# Reading the interface between a minibinder and a bacterial antitoxin

The starting design is a 79-residue minibinder that lays two helices against its target, a bacterial antitoxin Xre/MbcA/ParS-like toxin-binding domain-containing protein. Every structure and outcome here is a prediction, with no binding measurement behind it.

Target: MSALLTEAQRVHDARHLSDRLIAEATGAAPSTARDWLAGRSVPTGSRADRLIELVEITDRLARVMDPEYIPIWLSRPLEVLDDDKPIERLAQGDYRSVAQLIGEIEYGVT

Starting design: MSSSSSEAERELLLAYKQAIKRGEKALGEVYKAAQEYISRLPPEEADRAEEAVLEYIGEIWDEFEEAVERILEAALSLS

Predicted starting complex, target first:
């Protein structure tokens, strides 16, 4: 079993992301994300990179907000992201702008 | 007196932060329940339902957060 598939299952089960949101964050079709979660295929290339970034982002978010809110936050158009959704930025490979925003939340919470 | 006012302001800010956290929890629980129902729908219908649910929750959250912030600002500006 790929460690990456284990992490996808954790994002789904512990960070409350649906297969559709995992697909959106990685640029895959929902059926493809369902295949990953079922262990029928393994993400590669940019989709694997996006999934790794999604795992890290959702782990950081769980430290600063209620985990059940994470999918909502990822789906909100945010003014600080020029009205883009964080999940759209992740799909584009713009991990840095999302990570930077989380860092600002972490500072404000402490 | 300024130390008493400063403590009252700190308590108000803490109450604001707690209200925000409770709102996050409440909306997260509604989304989770909706997600369980949506997972039973045909794929195209499920996609549309989830997108709509997330959009509505986000709109409600934006209005709630703004209202709480306006209340906080009004209280502080009157002090």
């Amino acid at each position: 079993m790929s460690a990456l598939l284990t992490e996808a299952q954790r994002v789904h089960d512990a960070r409350h992301l649906s297969d559709r949101l995992i697909a959106e964050a990685t640029g895959a079709a929902p059926s493809t994300a369902r295949d990953w979660l079922a262990g029928r295929s393994v993400p590669t290339g940019s989709r694997a990179d996006r999934l790794i970034e999604l795992v890290e982002i959702t782990d950081r978010l769980a430290r600063v907000m209620d985990p059940e809110y994470i999918p909502i936050w990822l789906s909100r158009p945010l003014e600080v992201l020029d009205d883009d959704k964080p999940i759209e930025r992740l799909a584009q490979g713009d991990y840095r702008s999302v990570a930077q925003l989380i860092g600002e939340i972490e500072y404000g919470v402490t | 007196m300024s130390s008493s006012s400063s403590e009252a302001e700190r308590e108000l800010l803490l109450a604001y932060k707690q209200a925000i956290k409770r709102g996050e929890k409440a909306l997260g629980e509604v989304y989770k329940a909706a997600q369980e129902y949506i997972s039973r729908l045909p794929p195209e219908e499920a996609d549309r339902a989830e997108e709509a649910v997330l959009e509505y929750i986000g709109e409600i959250w934006d209005e709630f957060e703004e209202a709480v912030e306006r209340i906080l600002e009004a209280a502080l500006s009157l002090s």

From the binder's first helix, Glu24 rests against target Tyr69, Lys25 against Asp66, Tyr31 against Pro71 and Ile72, and Gln35 against Ser18. Binder Glu29 lies near the like-charged target Glu68.

On the second helix, Asp47 and Glu50 form salt bridges with target Arg20, and Glu50 also hydrogen-bonds to target Ser18. Binder Leu54 sits among target Leu21, Ile72 and Ser75, with binder Ile57 also touching Ile72. Binder Trp61 lies against target Tyr69 and Arg76, hydrogen-bonding to the tyrosine, while binder Asp62 and Glu65 pair with that arginine.

Mutations are always in the binder. Each mutant is made from the best design so far, the incumbent, and compared with it.

## Mutant 1

What does Leu54Lys do in the middle of the second helix?

Result: Predicted affinity falls. The leucine contacts target Leu21, Ile72 and Ser75, whereas the lysine mutant cannot be placed reliably on the target. Burying a charge in this largely nonpolar patch is probably costly. The starting design remains the incumbent.

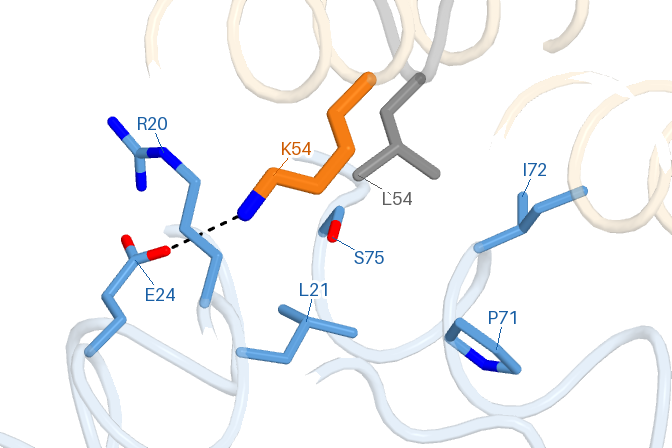
Leu54Lys near target Leu21, Ile72 and Ser75, with the old side chain gray, the new one orange and target residues blue. Throughout, dashed lines are the polar contacts of just the one model drawn; the description keeps to bonds found in a majority of the models.

## Mutant 2

How does the first helix take Lys32Gly?

Result: The mutation is predicted to be roughly neutral. The lysine only grazes target His16 and Glu68, and glycine makes no lasting contact, so there seems to be little to lose. Lys32 stays.

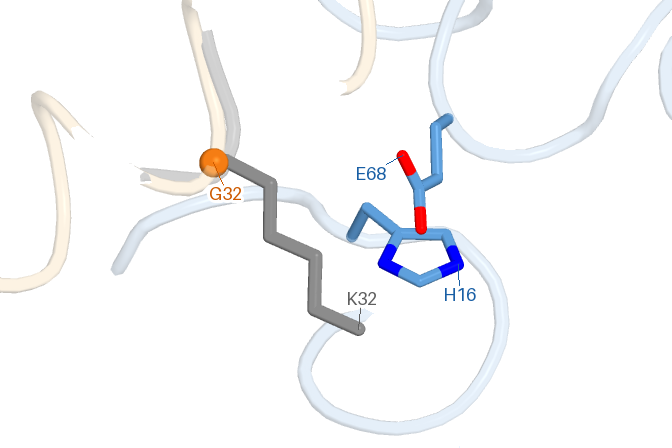
Lys32Gly beside target His16 and Glu68.

## Mutant 3

What follows from Gly58Val in the second helix?

Result: Predicted binding is greatly improved. Glycine scarcely reaches target Arg76, while valine nestles against both Ser75 and Arg76. It likely fills an empty space, and replacing a flexible glycine may also steady the helix.

Other contacts shift too. Binder Asp47 trades its salt bridge with target Arg20 for one with Arg34 and meets Pro30. Binder Lys32 settles against target Glu68, and Glu29 no longer crowds that acid. This mutant becomes the incumbent.

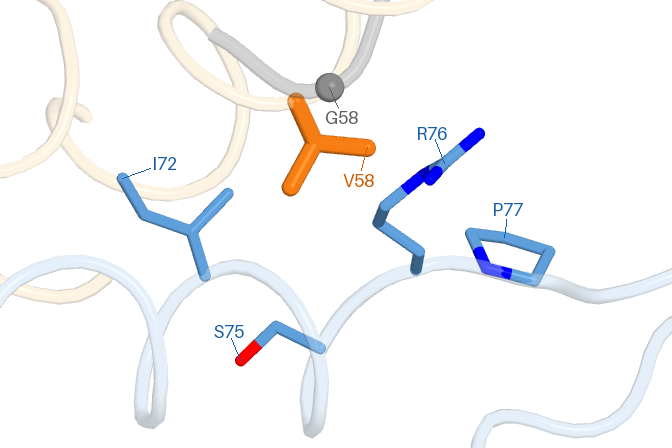
Gly58Val with target Ile72, Ser75, Arg76 and Pro77.

## Mutant 4

How do Lys21Arg, Glu24Trp, Glu29Asn and Val58Leu fare together?

Result: The calculation strongly disfavors them. In the incumbent, Lys21 and Glu29 lightly touch target Val64 and Glu68, Glu24 leans on Tyr69, and Val58 fits against Ser75 and Arg76. The mutant has no dependable binding arrangement. Added bulk at 24 or 58 could crowd the interface, but no one mutation can be blamed, and none is kept.

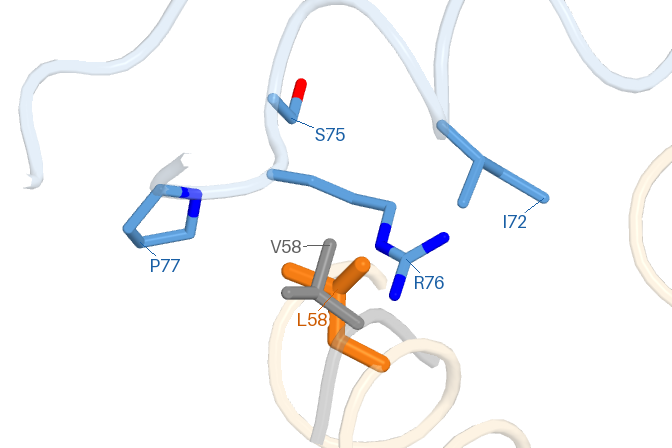
Val58Leu near target Ser75 and Arg76.

## Mutant 5

What is the effect of combining Glu24Gln, Pro43Gly and Glu51Lys?

Result: Predicted affinity falls sharply. Yet Gln24 still meets target Tyr69, Gly43 brushes Arg34 as the proline does, and Lys51 still lies against Arg20. A lysine beside an arginine might be repelled, but the contacts do not explain so large a loss. The incumbent stands.

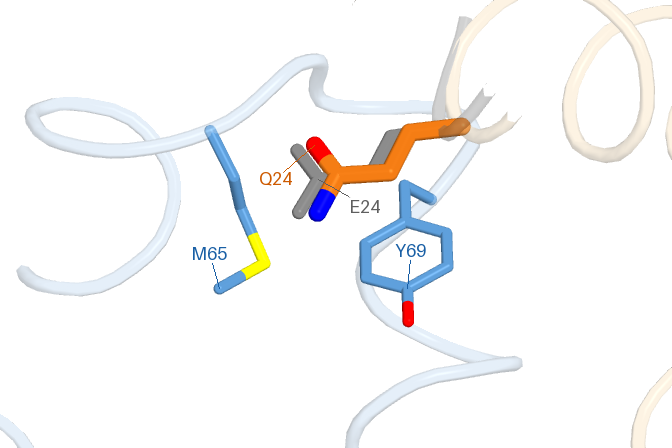
Glu24Gln beside target Met65 and Tyr69.

## Mutant 6

What happens with Glu29Pro, Glu50Leu and Glu65Ala?

Result: The set is predicted to be highly deleterious and is dropped. The complex becomes uncertain. Leucine cannot reproduce Glu50's bonds to target Ser18 and Arg20, and alanine cannot replace Glu65's salt bridge to Arg76. Position 29 has only a slight contact with target Glu68, but proline there may distort the first helix.

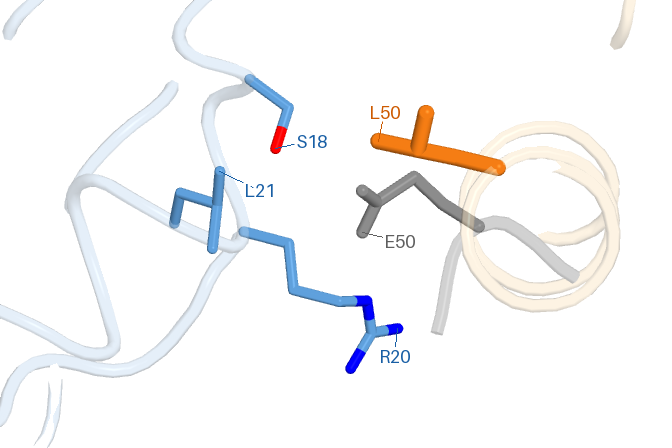
Glu50Leu near target Ser18, Arg20 and Leu21.

## Mutant 7

Where do Pro43Trp, Asp47Trp, Glu50Ser and Val58Tyr, all in the second helix, leave the design?

Result: Predicted binding is much reduced, with no trustworthy placement on the target. The acids that pair with target Arg34 and Arg20 are gone, and large rings replace both the proline near Arg34 and the valine against Ser75 and Arg76. Lost charge pairing and crowding are both plausible causes. Nothing is carried forward.

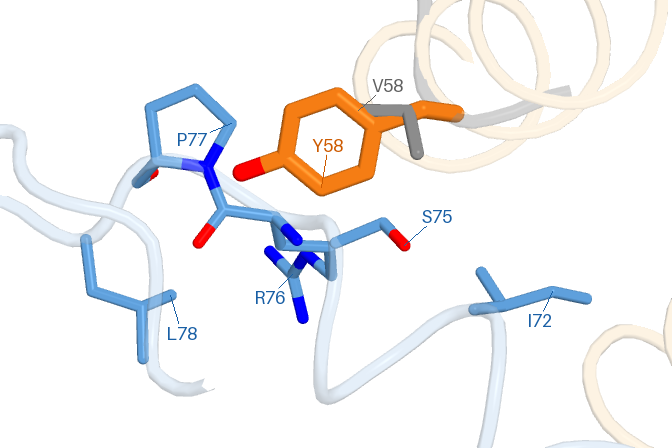
Val58Tyr, overlaid on the incumbent's pose, near target Ser75, Arg76 and Pro77.

## Mutant 8

What comes of Glu24Asp, Asp47Glu, Glu50Gln and Glu51Asn?

Result: This mutant is heavily disfavored by the calculation, and the incumbent holds. Its position on the target is unresolved, although each swap looks mild. Binder residues 50 and 51 both lose their negative charge beside target Arg20, while the acids facing Tyr69 and Arg34 change length. Charge and reach may both matter, but they are not separated here.

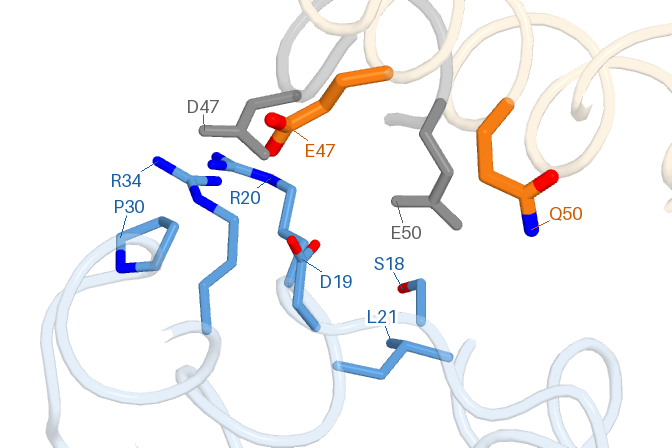
Glu50Gln and Asp47Glu with target Ser18, Arg20, Pro30 and Arg34.

## Mutant 9

How does the design respond to Glu24Gln, Leu27His, Asp62Gln and Ser79Leu?

Result: Predicted affinity rises, and all four mutations pass into the new incumbent. The contacts offer no clear reason. Gln24 keeps the contact with target Tyr69, His27 skims Ile72 as the leucine does, and the terminal residue 79 stays clear of the target. Gln62 gives up the salt bridge to target Arg76 and just reaches Pro77. Binder Tyr31 also loses target Ile72, and Glu29 again approaches Glu68.

Glu24Gln also appears in mutant 5, so it cannot be assumed to explain that loss by itself.

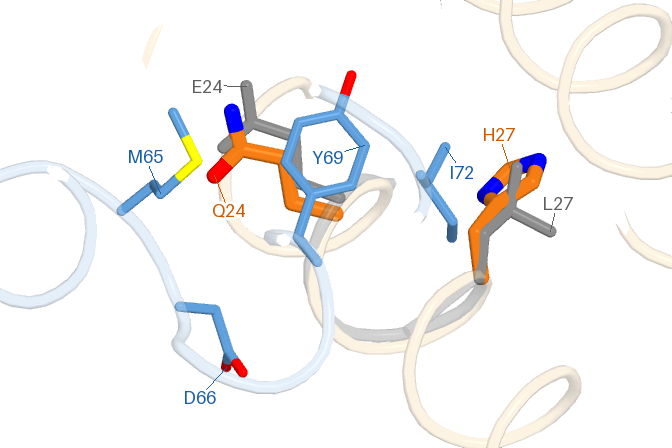
Glu24Gln and Leu27His near target Asp66, Tyr69 and Ile72.

## Mutant 10

What does Glu65Asp do, farther along the second helix?

Result: Predicted binding is essentially unchanged. Glutamate forms a salt bridge with target Arg76, which the shorter aspartate hardly reaches. That bridge appears to contribute little, perhaps because water competes for it. Glu65 is retained.

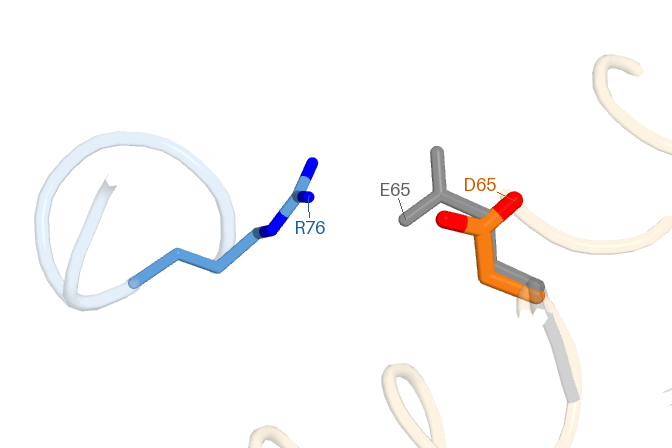
Glu65Asp beside target Arg76.

## Mutant 11

How do Lys17Ala, Lys25Arg, Leu54Tyr and Glu65Arg act in combination?

Result: Predicted affinity drops steeply, and no convincing complex emerges. In the incumbent, Lys17 is off the interface and Lys25 touches target Asp66. Tyrosine may be too large for Leu54's place among target Leu21, Ile72 and Ser75, while Arg65 sets a positive charge where an acid pairs with target Arg76. Either could contribute, and the set is discarded.

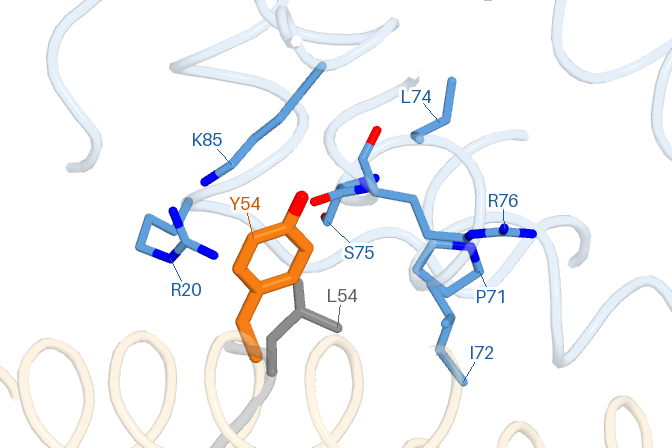
Leu54Tyr, superposed on the incumbent's pose, near target Pro71, Ile72 and Ser75.

## Mutant 12

What do Gln18Arg, Glu29Arg and Trp61Phe bring?

Result: Together they are predicted to be beneficial, and this mutant takes over as incumbent. Arg29 touches target Glu68 only lightly but removes a like-charge pairing. Phe61 lacks tryptophan's hydrogen bond to target Tyr69 yet still lies against Tyr69 and Arg76, suggesting that the ring matters more than the bond. Binder residue 18 has no persistent contact before or after.

New hydrogen bonds also join binder Lys21 to the backbone of target Val64, and binder Gln62 to target Arg76. Relief of repulsion is a reasonable explanation, though no mutation is tested alone.

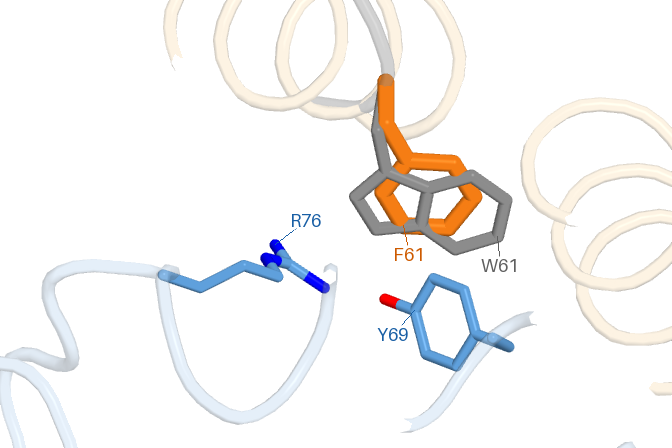
Trp61Phe with target Tyr69 and Arg76.

## Mutant 13

What is the effect of Ser3Pro at the start of the first helix?

Result: The calculation shows no real preference. Neither residue engages the target, and proline is generally tolerated in a helix's first turn. Ser3 stays.

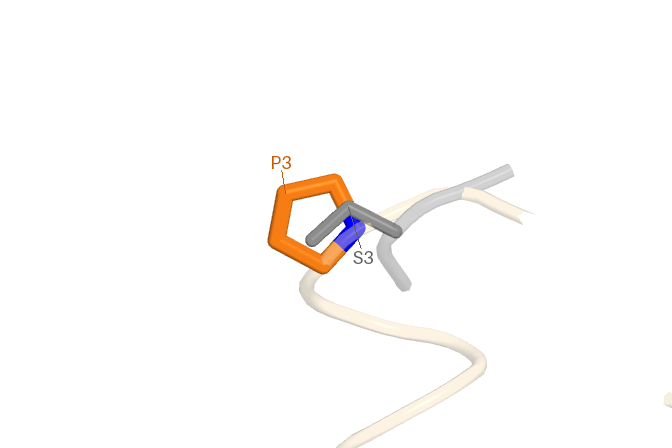
Ser3Pro, with no target residue close enough to draw.

## Mutant 14

How does the incumbent take Met1Leu, Pro43Gly and Glu51Lys?

Result: Predicted binding is about the same, so the mutations are not adopted. Residue 1 remains away from the target, Gly43 still grazes target Arg34, and Lys51 still rests on Arg20. Binder Val58 picks up a contact with target Ile72.

Pro43Gly and Glu51Lys are also part of mutant 5. Their effect seems to depend on the surrounding sequence, and an acid at 51 is not essential in this model.

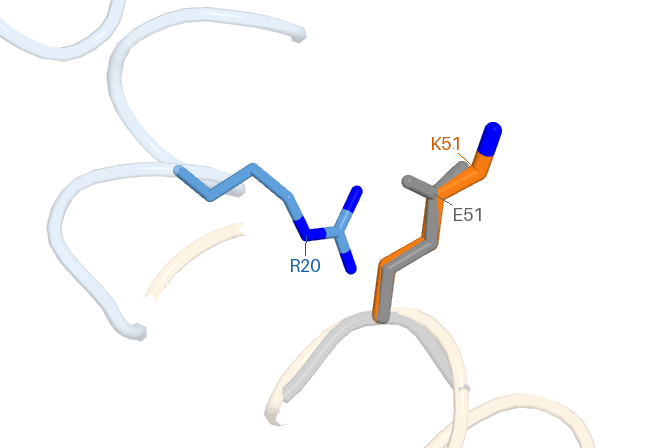
Glu51Lys beside target Arg20.

## Mutant 15

What follows from Gln24Met, Gln35Pro, Glu50Gln and Leu54Thr?

Result: The combination is predicted to be severely deleterious and is set aside. The binder finds no well-defined seat. In the incumbent, Gln24 meets target Tyr69 and Gln35 hydrogen-bonds to the backbone of His16, a bond proline cannot supply. Gln50 lacks the charge to pair with target Arg20, and Thr54 offers less nonpolar surface to Leu21 and Ile72. These likely costs cannot be ranked.

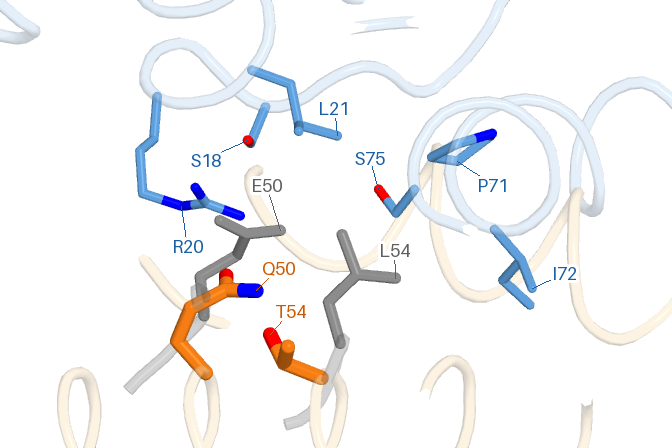
Leu54Thr and Glu50Gln, placed on the incumbent's pose, near target Ser18, Arg20, Leu21 and Ile72.

## Mutant 16

What happens with Gln24Leu, Asp47Leu and Glu50Pro?

Result: Predicted affinity falls a long way, leaving the binding geometry in doubt and the incumbent in place. Leu24 alters the side chain facing target Tyr69. Leu47 removes an acid near target Asp19, but also its salt bridge with Arg34. Pro50 cannot keep the bonds to target Ser18 and Arg20 and may kink the helix.

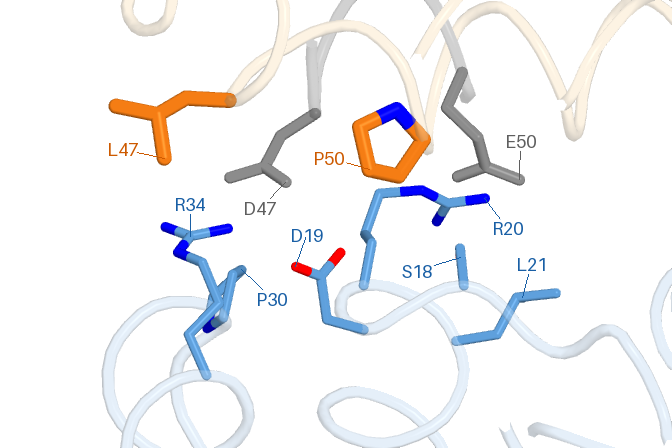
Asp47Leu and Glu50Pro, overlaid on the incumbent's pose, near target Ser18, Asp19, Arg20 and Arg34.

## Mutant 17

How do Lys21Arg, Lys25Phe, Glu50Gly and Gln62Met fare?

Result: Predicted binding is sharply reduced, and the set is not kept. The model cannot settle on a complex. The incumbent's Lys21 bonds to the backbone of target Val64, Lys25 skims Asp66, and Gln62 bonds to Arg76. Methionine is a poor substitute for that last bond, and Gly50 leaves nothing to reach target Ser18 or Arg20. Every mutant lacking Glu50 is strongly disfavored, which implicates it, although each carries other mutations.

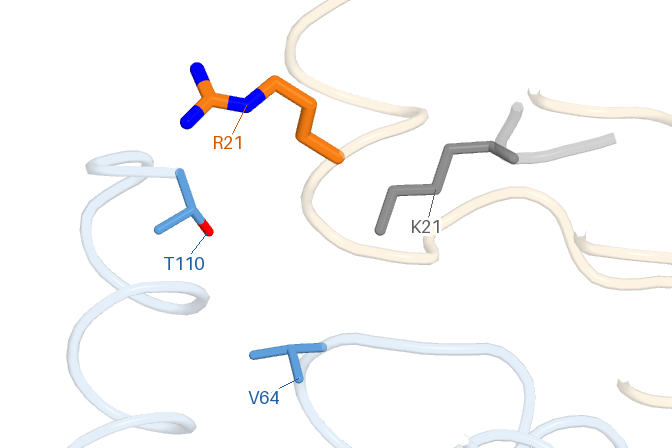
Lys21Arg, superposed on the incumbent's pose, near target Val64 and Thr110.

## What the target asks of a binder

The best design overall is mutant 12. It carries Gln18Arg, Glu24Gln, Leu27His, Glu29Arg, Gly58Val, Trp61Phe, Asp62Gln and Ser79Leu. Its interface is modelled with confidence, and its predicted binding is far better than that of the starting design.

Final design: MSSSSSEAERELLLAYKRAIKRGQKAHGRVYKAAQEYISRLPPEEADRAEEAVLEYIVEIFQEFEEAVERILEAALSLL

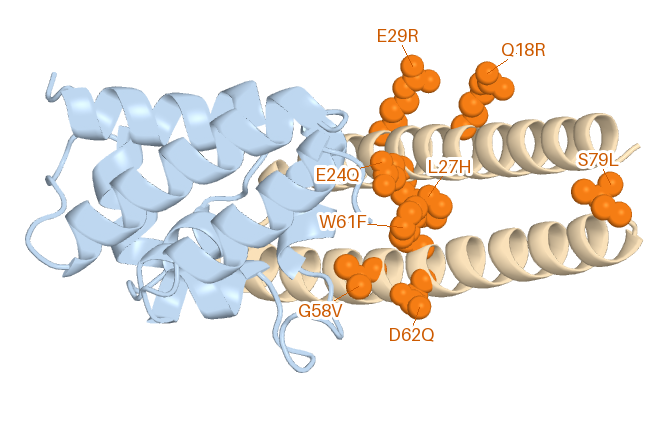
The final complex, with the target pale blue, the binder pale orange and side chains that differ from the start shown as orange spheres.

The predictions favor a nonpolar center on the binder's second helix: Leu54 and Ile57 against target Ile72, a compact valine at 58 against Ser75 and Arg76, and an aromatic ring at 61 against Tyr69 and Arg76. Positions 54 and 58 have the most direct support, from single mutations.

At one end, they favor keeping Glu50 for target Ser18 and Arg20, and Asp47 for Arg34, though this evidence comes from combined mutations. At the other, the salt bridges from 62 and 65 to target Arg76 each look dispensable. On the first helix, the favored design has Gln24 against target Tyr69, Tyr31 against Pro71, backbone hydrogen bonds from Lys21 and Gln35, and arginine in place of an acid at 29, near target Glu68.

The calculations argue against lysine at 54 and glycine at 58. More tentatively, they also argue against residues larger than valine at 58, a bulky or polar replacement for Leu54, loss of the acid at 50, and proline within the contacting stretches of either helix.